The target is a four-helix bundle protein from Gemmatimonas, possibly one domain of a longer chain. Its binding site is a mostly helical surface, where a nonpolar patch lies beside a cluster of arginines.

Target sequence: MQDPANIQAWHRAIELAVRVHRITRSIRRAEAPGLASQLRRAVGSIPTNIAEGVGQPTAADCARFLSYAISSAFEVESHLVLAEKLGLRLPGIGDAIDETRQVRRMTYGLRQHFVRKAADEKAAAKGKEASRPSDLPPPP

Starting minibinder, 66 residues: SILREIISAFKDFIQAYAGDDDDDDDSKKKKAKKRLEEALEKAEKNGGFSDDFLKIYREFMRVMSE

This is the structural model for those sequences.
């Protein structure tokens, strides 16, 4: 059912979600309205999209959901960098930014696996069509 | 499978706990938490999942519920 590498990326994303969630508790609403909830939604979407992806019936759909997870990781990084630029002093935020990047890179590697698999599936299907006797042109 | 059940319950848990305080739905949160707890208990009884695997989910639940 599941590739162990797929499970590893998901585990790292869950650990990231815990880390970022703890950071959001230090964000005062008056200093950064909406930032904490946006961070929680974005970071929660990373493991959610990885889990949705690995459950898909085709490699192309797996890759698509992993693209959504990567987009969520960029969003998390953007929110964390914004928090720094706003002058919020959030212990552990540098480590959280680094971990977000690592999770994104791991998820990207996983996505590239499924991109290659989807290309192989498409090539195999095309090879089957090419080996059939298809000696008639389509009608105009 | 038990793993698919955990993933499904986790998705519901994330959606229930990610929202703004204004949209807080304690019934939805309690239901999602209970569902994930039950899935993890089932996984623990069945075996085939490491203690670290189960611990990560339980720690996540604890932190999100604080």
């Amino acid at each position: 059912m599941q590739d162990p590498a797929n499970i590893q990326a998901w585990h790292r994303a869950i650990e990231l979600a815990v880390r970022v969630h703890r950071i959001t508790r230090s964000i005062r609403r008056a200093e950064a309205p909406g930032l904490a909830s946006q961070l929680r939604r974005a970071v929660g979407s990373i493991p959610t999209n990885i889990a949705e992806g690995v459950g898909q019936p085709t490699a192309a759909d797996c890759a698509r959901f992993l693209s959504y997870a990567i987009s969520s990781a960029f969003e998390v990084e953007s929110h964390l960098v914004l928090a720094e630029k706003l002058g919020l002093r959030l212990p552990g935020i540098g480590d959280a930014i680094d971990e977000t990047r690592q999770v994104r890179r791991m998820t990207y590697g996983l996505r590239q696996h499924f991109v290659r698999k989807a290309a192989d599936e498409k090539a195999a299907a095309k090879g089957k069509e090419a080996s059939r006797p298809s000696d008639l042109p389509p009608p105009p | 499978s038990i793993l698919r059940e955990i993933i499904s319950a986790f998705k519901d848990f994330i959606q229930a706990y990610a929202g703004d305080d204004d949209d807080d739905d304690d019934s939805k949160k309690k239901k999602a938490k209970k569902r994930l707890e039950e899935a993890l208990e089932k996984a623990e009884k069945n075996g085939g999942f490491s203690d670290d695997f189960l611990k990560i989910y339980r720690e996540f639940m604890r932190v999100m519920s604080e």

Nothing here is measured in the laboratory: both the structures and the effects on binding are computational predictions.

At the start, binder helix 1 lies against target I14, G44, P47, T48, A51 and E52, and the following loop reaches target R41. Binder helix 3 runs along the target from W10 to R25. Each mutant is made from the running best, initially the starting design, and compared with it.

I56A/E59Q alters helix 3, where binder I56 rests on target I14 and E15, and binder E59 forms a salt bridge with target R22. Predicted binding is much stronger, and this mutant becomes the running best. A56 now sits against target W10, while Q59 has no lasting contact. A smaller side chain may let the helix settle better, but neither mutation can be credited alone.

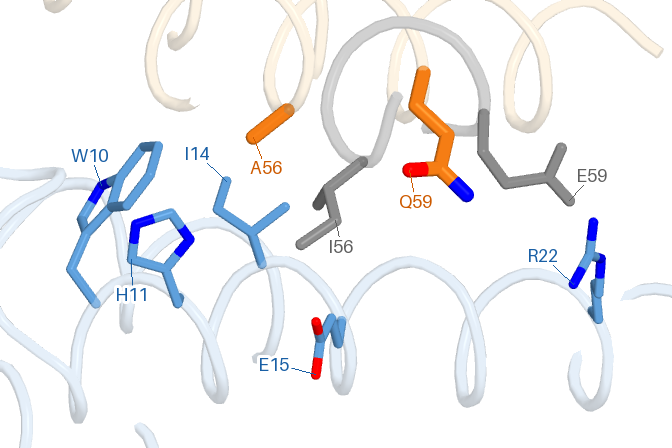
I56A/E59Q, with old side chains in gray, new ones in orange, and target W10, H11, I14, E15 and R22 in blue. Dashes in these pictures mark polar contacts in a single prediction; only those that persist from model to model count as bonds in the text.

I7L/F10S changes helix 1, where binder I7 contacts target A51 and E52, and binder F10 grazes target I14, G44, P47 and T48. Predicted affinity falls sharply. The binder cannot be placed reliably, so its new contacts are unknown. Losing an aromatic ring over nonpolar surface is a plausible cause, though the leucine may contribute.

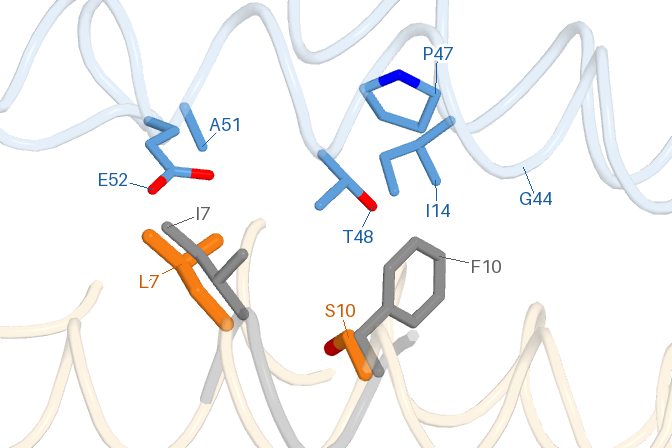
I7L/F10S beside target I14, G44, P47, T48, A51 and E52.

L36F replaces a helix 2 leucine that has no persistent contact with the target. The mutation is predicted to boost binding and is carried forward. F36 also stays off the target, but binder F10 now packs against target T48, and binder Y57 against target I14. The larger residue may adjust the binder's internal packing and so reposition its interface helices.

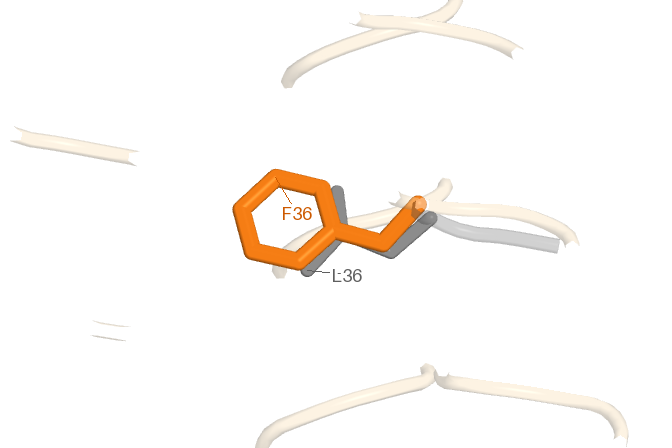
L36F in the binder, with no target residue near enough to draw.

I7Y puts an aromatic ring where the binder's isoleucine meets target A51 and E52. Computed binding goes down steeply. No dependable bound arrangement emerges, perhaps because tyrosine is too bulky to fit so close to the target helix.

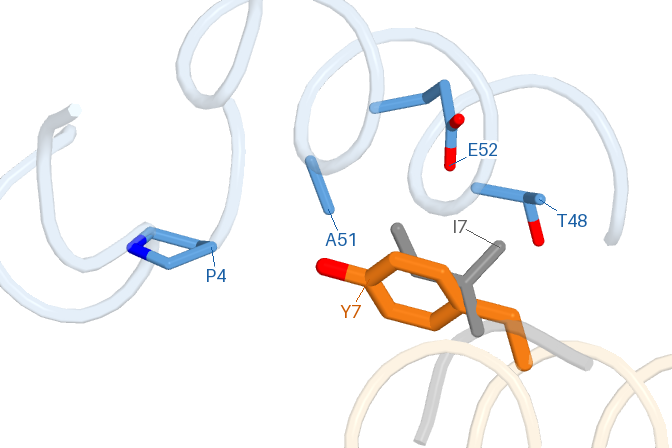
I7Y with target P4, T48, A51 and E52.

D22V replaces a binder loop aspartate that pairs with target R29. Predicted binding is essentially unchanged, and the mutation is not kept. V22 makes no stable contact, which suggests that the lost salt bridge is worth little, as is common for ion pairs exposed to water.

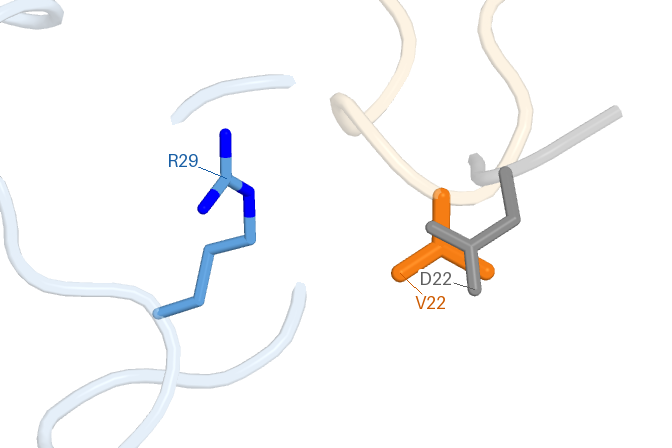
D22V and target R29.

K11E reverses the charge of a binder lysine that lies against target T48 and forms a salt bridge with target E52. It is predicted to destabilize the complex greatly. E11 still touches T48, but its negative charge now sits near E52, and binder F10 loses its own contact with T48. Repulsion in place of attraction is the likely cost.

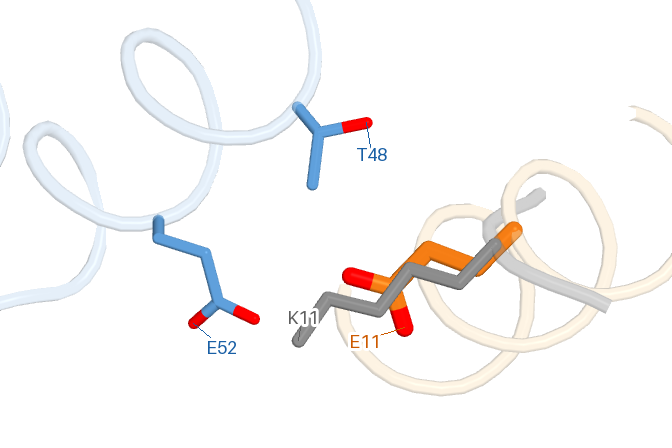
K11E next to target T48 and E52.

K11I swaps the same lysine, the partner of target T48 and E52, for a nonpolar residue. Predicted binding is far weaker, and the binder's placement becomes uncertain. Since an uncharged replacement also fares poorly, the salt bridge itself probably matters, beyond the avoidance of repulsion.

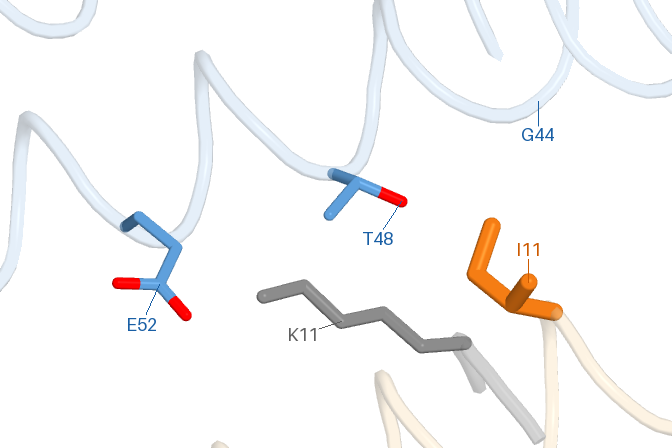
K11I with target G44, T48 and E52.

Y57F removes the hydroxyl from a binder tyrosine that hydrogen-bonds to target W10 and packs against target W10 and I14. Predicted affinity falls a long way. F57 keeps the packing with W10 but loses both the hydrogen bond and the contact with I14. The hydroxyl may help hold the ring where it can span the two.

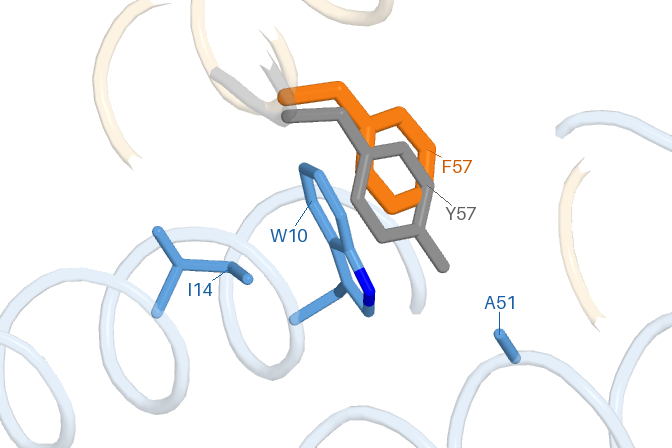
Y57F near target W10, I14 and A51.

A18D adds a charge at the end of helix 1, where binder A18 touches target R41 and makes a backbone hydrogen bond to target R40. This is predicted to diminish binding severely. D18 gives up both contacts and instead touches and hydrogen-bonds to target S37, while binder F10 shifts from target T48 to G44. Despite the nearby arginines, no salt bridge forms, and the larger residue seems to displace the helix.

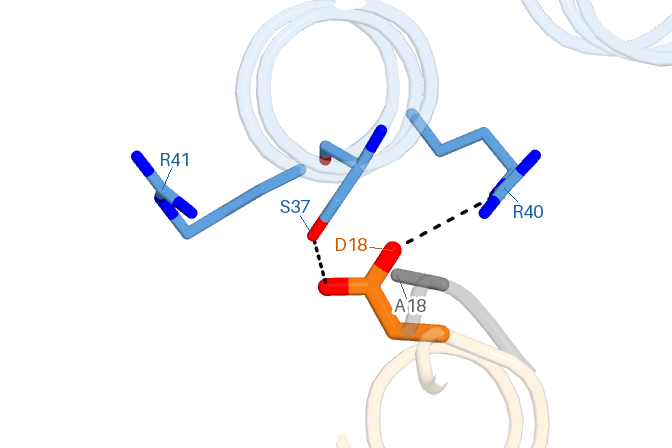
A18D among target S37, R40 and R41.

D20P alters a binder loop residue that leans on target R29 and, in the running best, forms a salt bridge with target R40. Computed binding goes down by a wide margin. P20 only brushes R29. Binder D21 takes over the pairing with R40, but binder A18 loses its backbone hydrogen bond to that arginine. Proline may reshape the loop so that a substitute salt bridge cannot compensate.

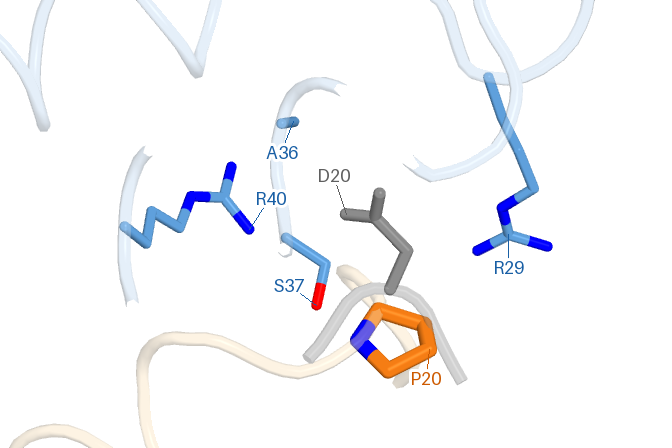
D20P with target R29, A36, S37 and R40.

D20S puts a small, neutral, polar residue in place of that aspartate, which contacts target R29 and R40. Predicted binding is much weaker. S20 holds neither arginine, suggesting that a hydroxyl cannot stand in for the carboxylate in this positively charged region.

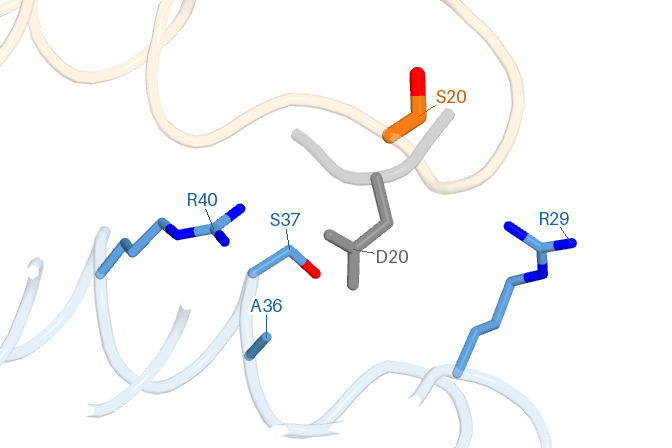
D20S beside target R29, A36, S37 and R40.

Y57L exchanges the binder tyrosine spanning target W10 and I14 for a branched aliphatic residue. Predicted affinity falls. L57 retains only the packing against W10, and binder D20 loses touch with target R29. The missing hydrogen bond and I14 contact are again likely causes, though the contacts do not explain why leucine costs less than phenylalanine.

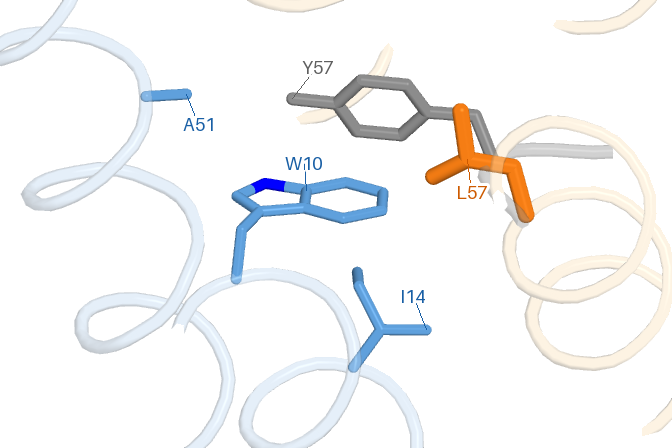
Y57L with target W10, I14 and A51.

I7M/Y57L changes both the binder isoleucine on target A51 and E52 and the binder tyrosine on target W10 and I14. The pair is predicted to destabilize the complex greatly. M7 touches only A51 and L57 only W10, while the backbone hydrogen bond of binder A18 moves from target R40 to S37. The loss exceeds that of Y57L alone, so methionine appears to add a penalty in this background, perhaps by nudging helix 1.

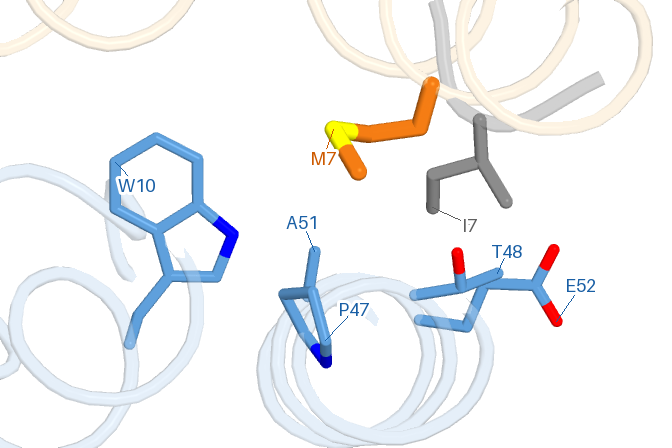
The I7M mutation with target W10, P47, T48, A51 and E52.

A56Y enlarges the binder alanine that sits against target W10. Computed binding goes down sharply. Yet Y56 touches target W10, H11, I14 and E15 and hydrogen-bonds to E15, so the contacts alone do not account for the result. Bulk here may keep helix 3 from seating comfortably, which would also fit the predicted gain when I56 is trimmed in I56A/E59Q.

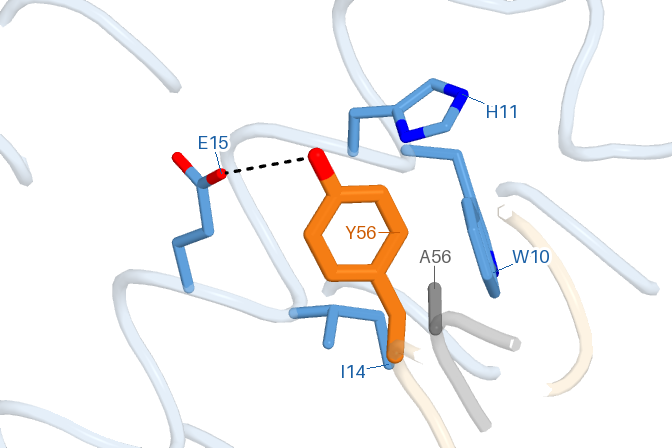
A56Y against target W10, H11, I14 and E15.

Y57M substitutes a flexible side chain for the binder tyrosine that contacts target W10 and I14. Predicted binding is weaker. M57 packs against W10 alone, and binder V63 gains a backbone hydrogen bond to target H21. Like phenylalanine and leucine, methionine probably suffers from reproducing only part of what tyrosine does.

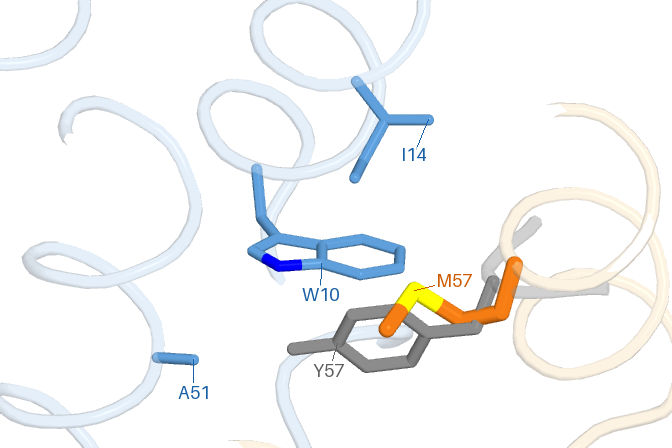
Y57M near target W10, I14 and A51.

I7V shortens the binder side chain on target A51 and E52 by one carbon. Predicted affinity holds about level, and the running best keeps isoleucine. V7 touches E52 but no longer A51. Both valine and isoleucine branch at the beta carbon, so a compact shape may matter more than reaching A51.

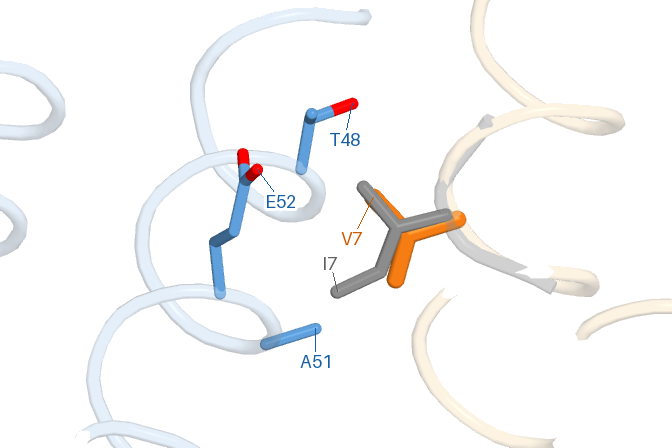
I7V with target T48, A51 and E52.

D20G removes the binder side chain that engages target R29 and R40. The mutation is predicted to diminish binding. G20 has no lasting target contact, consistent with a useful role for aspartate. Glycine costs less than serine or proline, possibly because its backbone freedom lets the loop adapt.

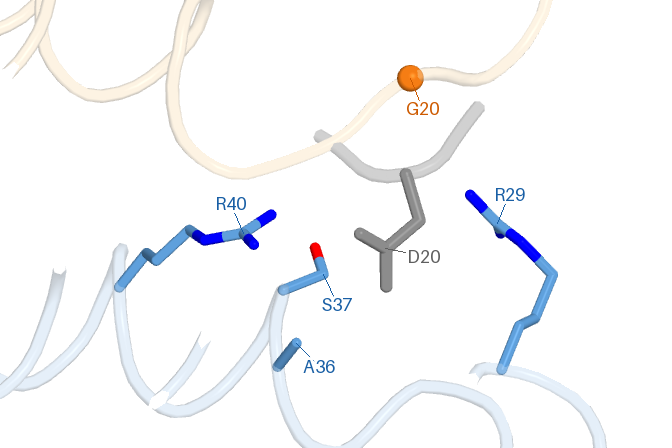
D20G alongside target R29, A36, S37 and R40.

D20G/F49I combines removal of that aspartate, the partner of target R29 and R40, with a change to a binder loop phenylalanine that has no stable target contact. Predicted affinity falls steeply. G20 just skims R40, and I49 stays off the target. Because D20G alone costs less, F49 may help support the binder's own fold.

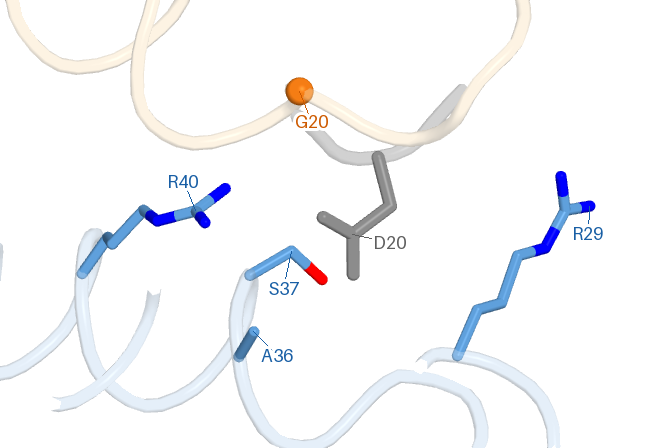
The D20G mutation of D20G/F49I, with target R29, A36, S37 and R40.

F53V shrinks a helix 3 residue that rests on target W10. Predicted binding is stronger, and this mutant becomes the running best. V53 touches the same tryptophan, so no new partner explains the gain. A compact side chain may simply fit better beside the large indole ring.

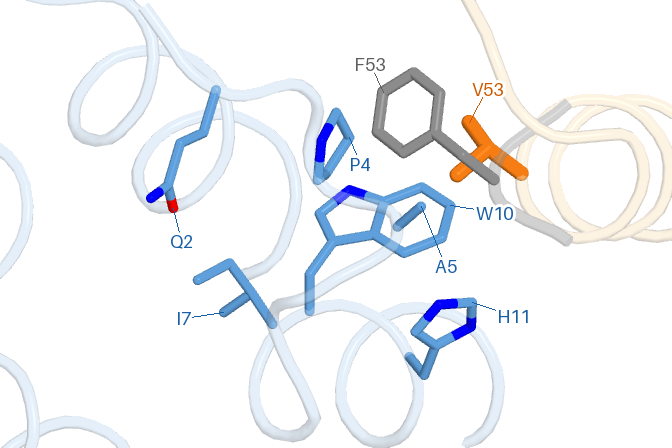
F53V with the target's Q2, P4, A5, I7, W10 and H11.

The best design overall is L36F/F53V/I56A/E59Q, with a confidently modelled interface and much stronger predicted binding than the starting design.

Final sequence: SILREIISAFKDFIQAYAGDDDDDDDSKKKKAKKRFEEALEKAEKNGGFSDDVLKAYRQFMRVMSE

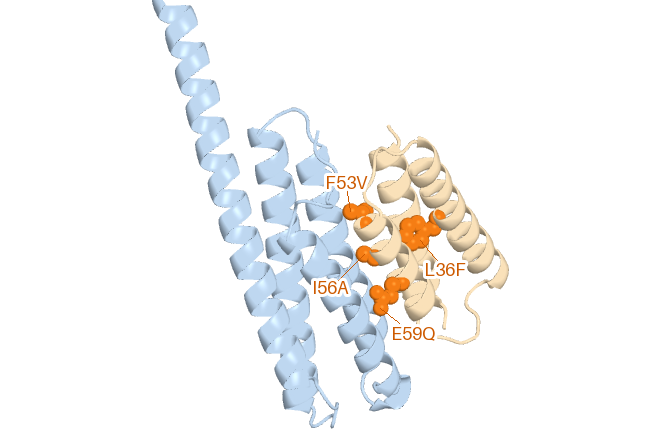
The whole final complex, with the target in pale blue, the binder in pale orange, and side chains that differ from the start as orange spheres.

Around target W10, the predictions favor compact nonpolar residues at binder positions 53 and 56, together with tyrosine at 57 to span target W10 and I14. Further along helix 3, binder F60 covers target I14, A17 and V18. Binder V63 meets target V18, R22 and R25, binder M64 meets target H21 and R40, and binder E66 pairs with target R25. These contacts are not probed by mutation, nor is that of binder I14 with target G44.

On helix 1, the predictions favor isoleucine or valine at binder position 7 and lysine at 11, opposite target E52. Binder F10 covers target I14, P47 and T48, though its contribution is never isolated. Near the target's arginines, alanine is preferred at binder position 18 and aspartate at 20. The final model holds target R40 through backbone hydrogen bonds from binder A18 and G19. It shows neither the salt bridge of binder D20 nor the hydrogen bond of binder Y57, so the preference for those residues is better supported than any single bond offered to explain it.

Away from the interface, phenylalanine is favored at binder position 36 and probably at 49. The predictions argue against long or bulky side chains at binder positions 7 and 56, acidic ones at 11 and 18, and the tested replacements of D20 and Y57.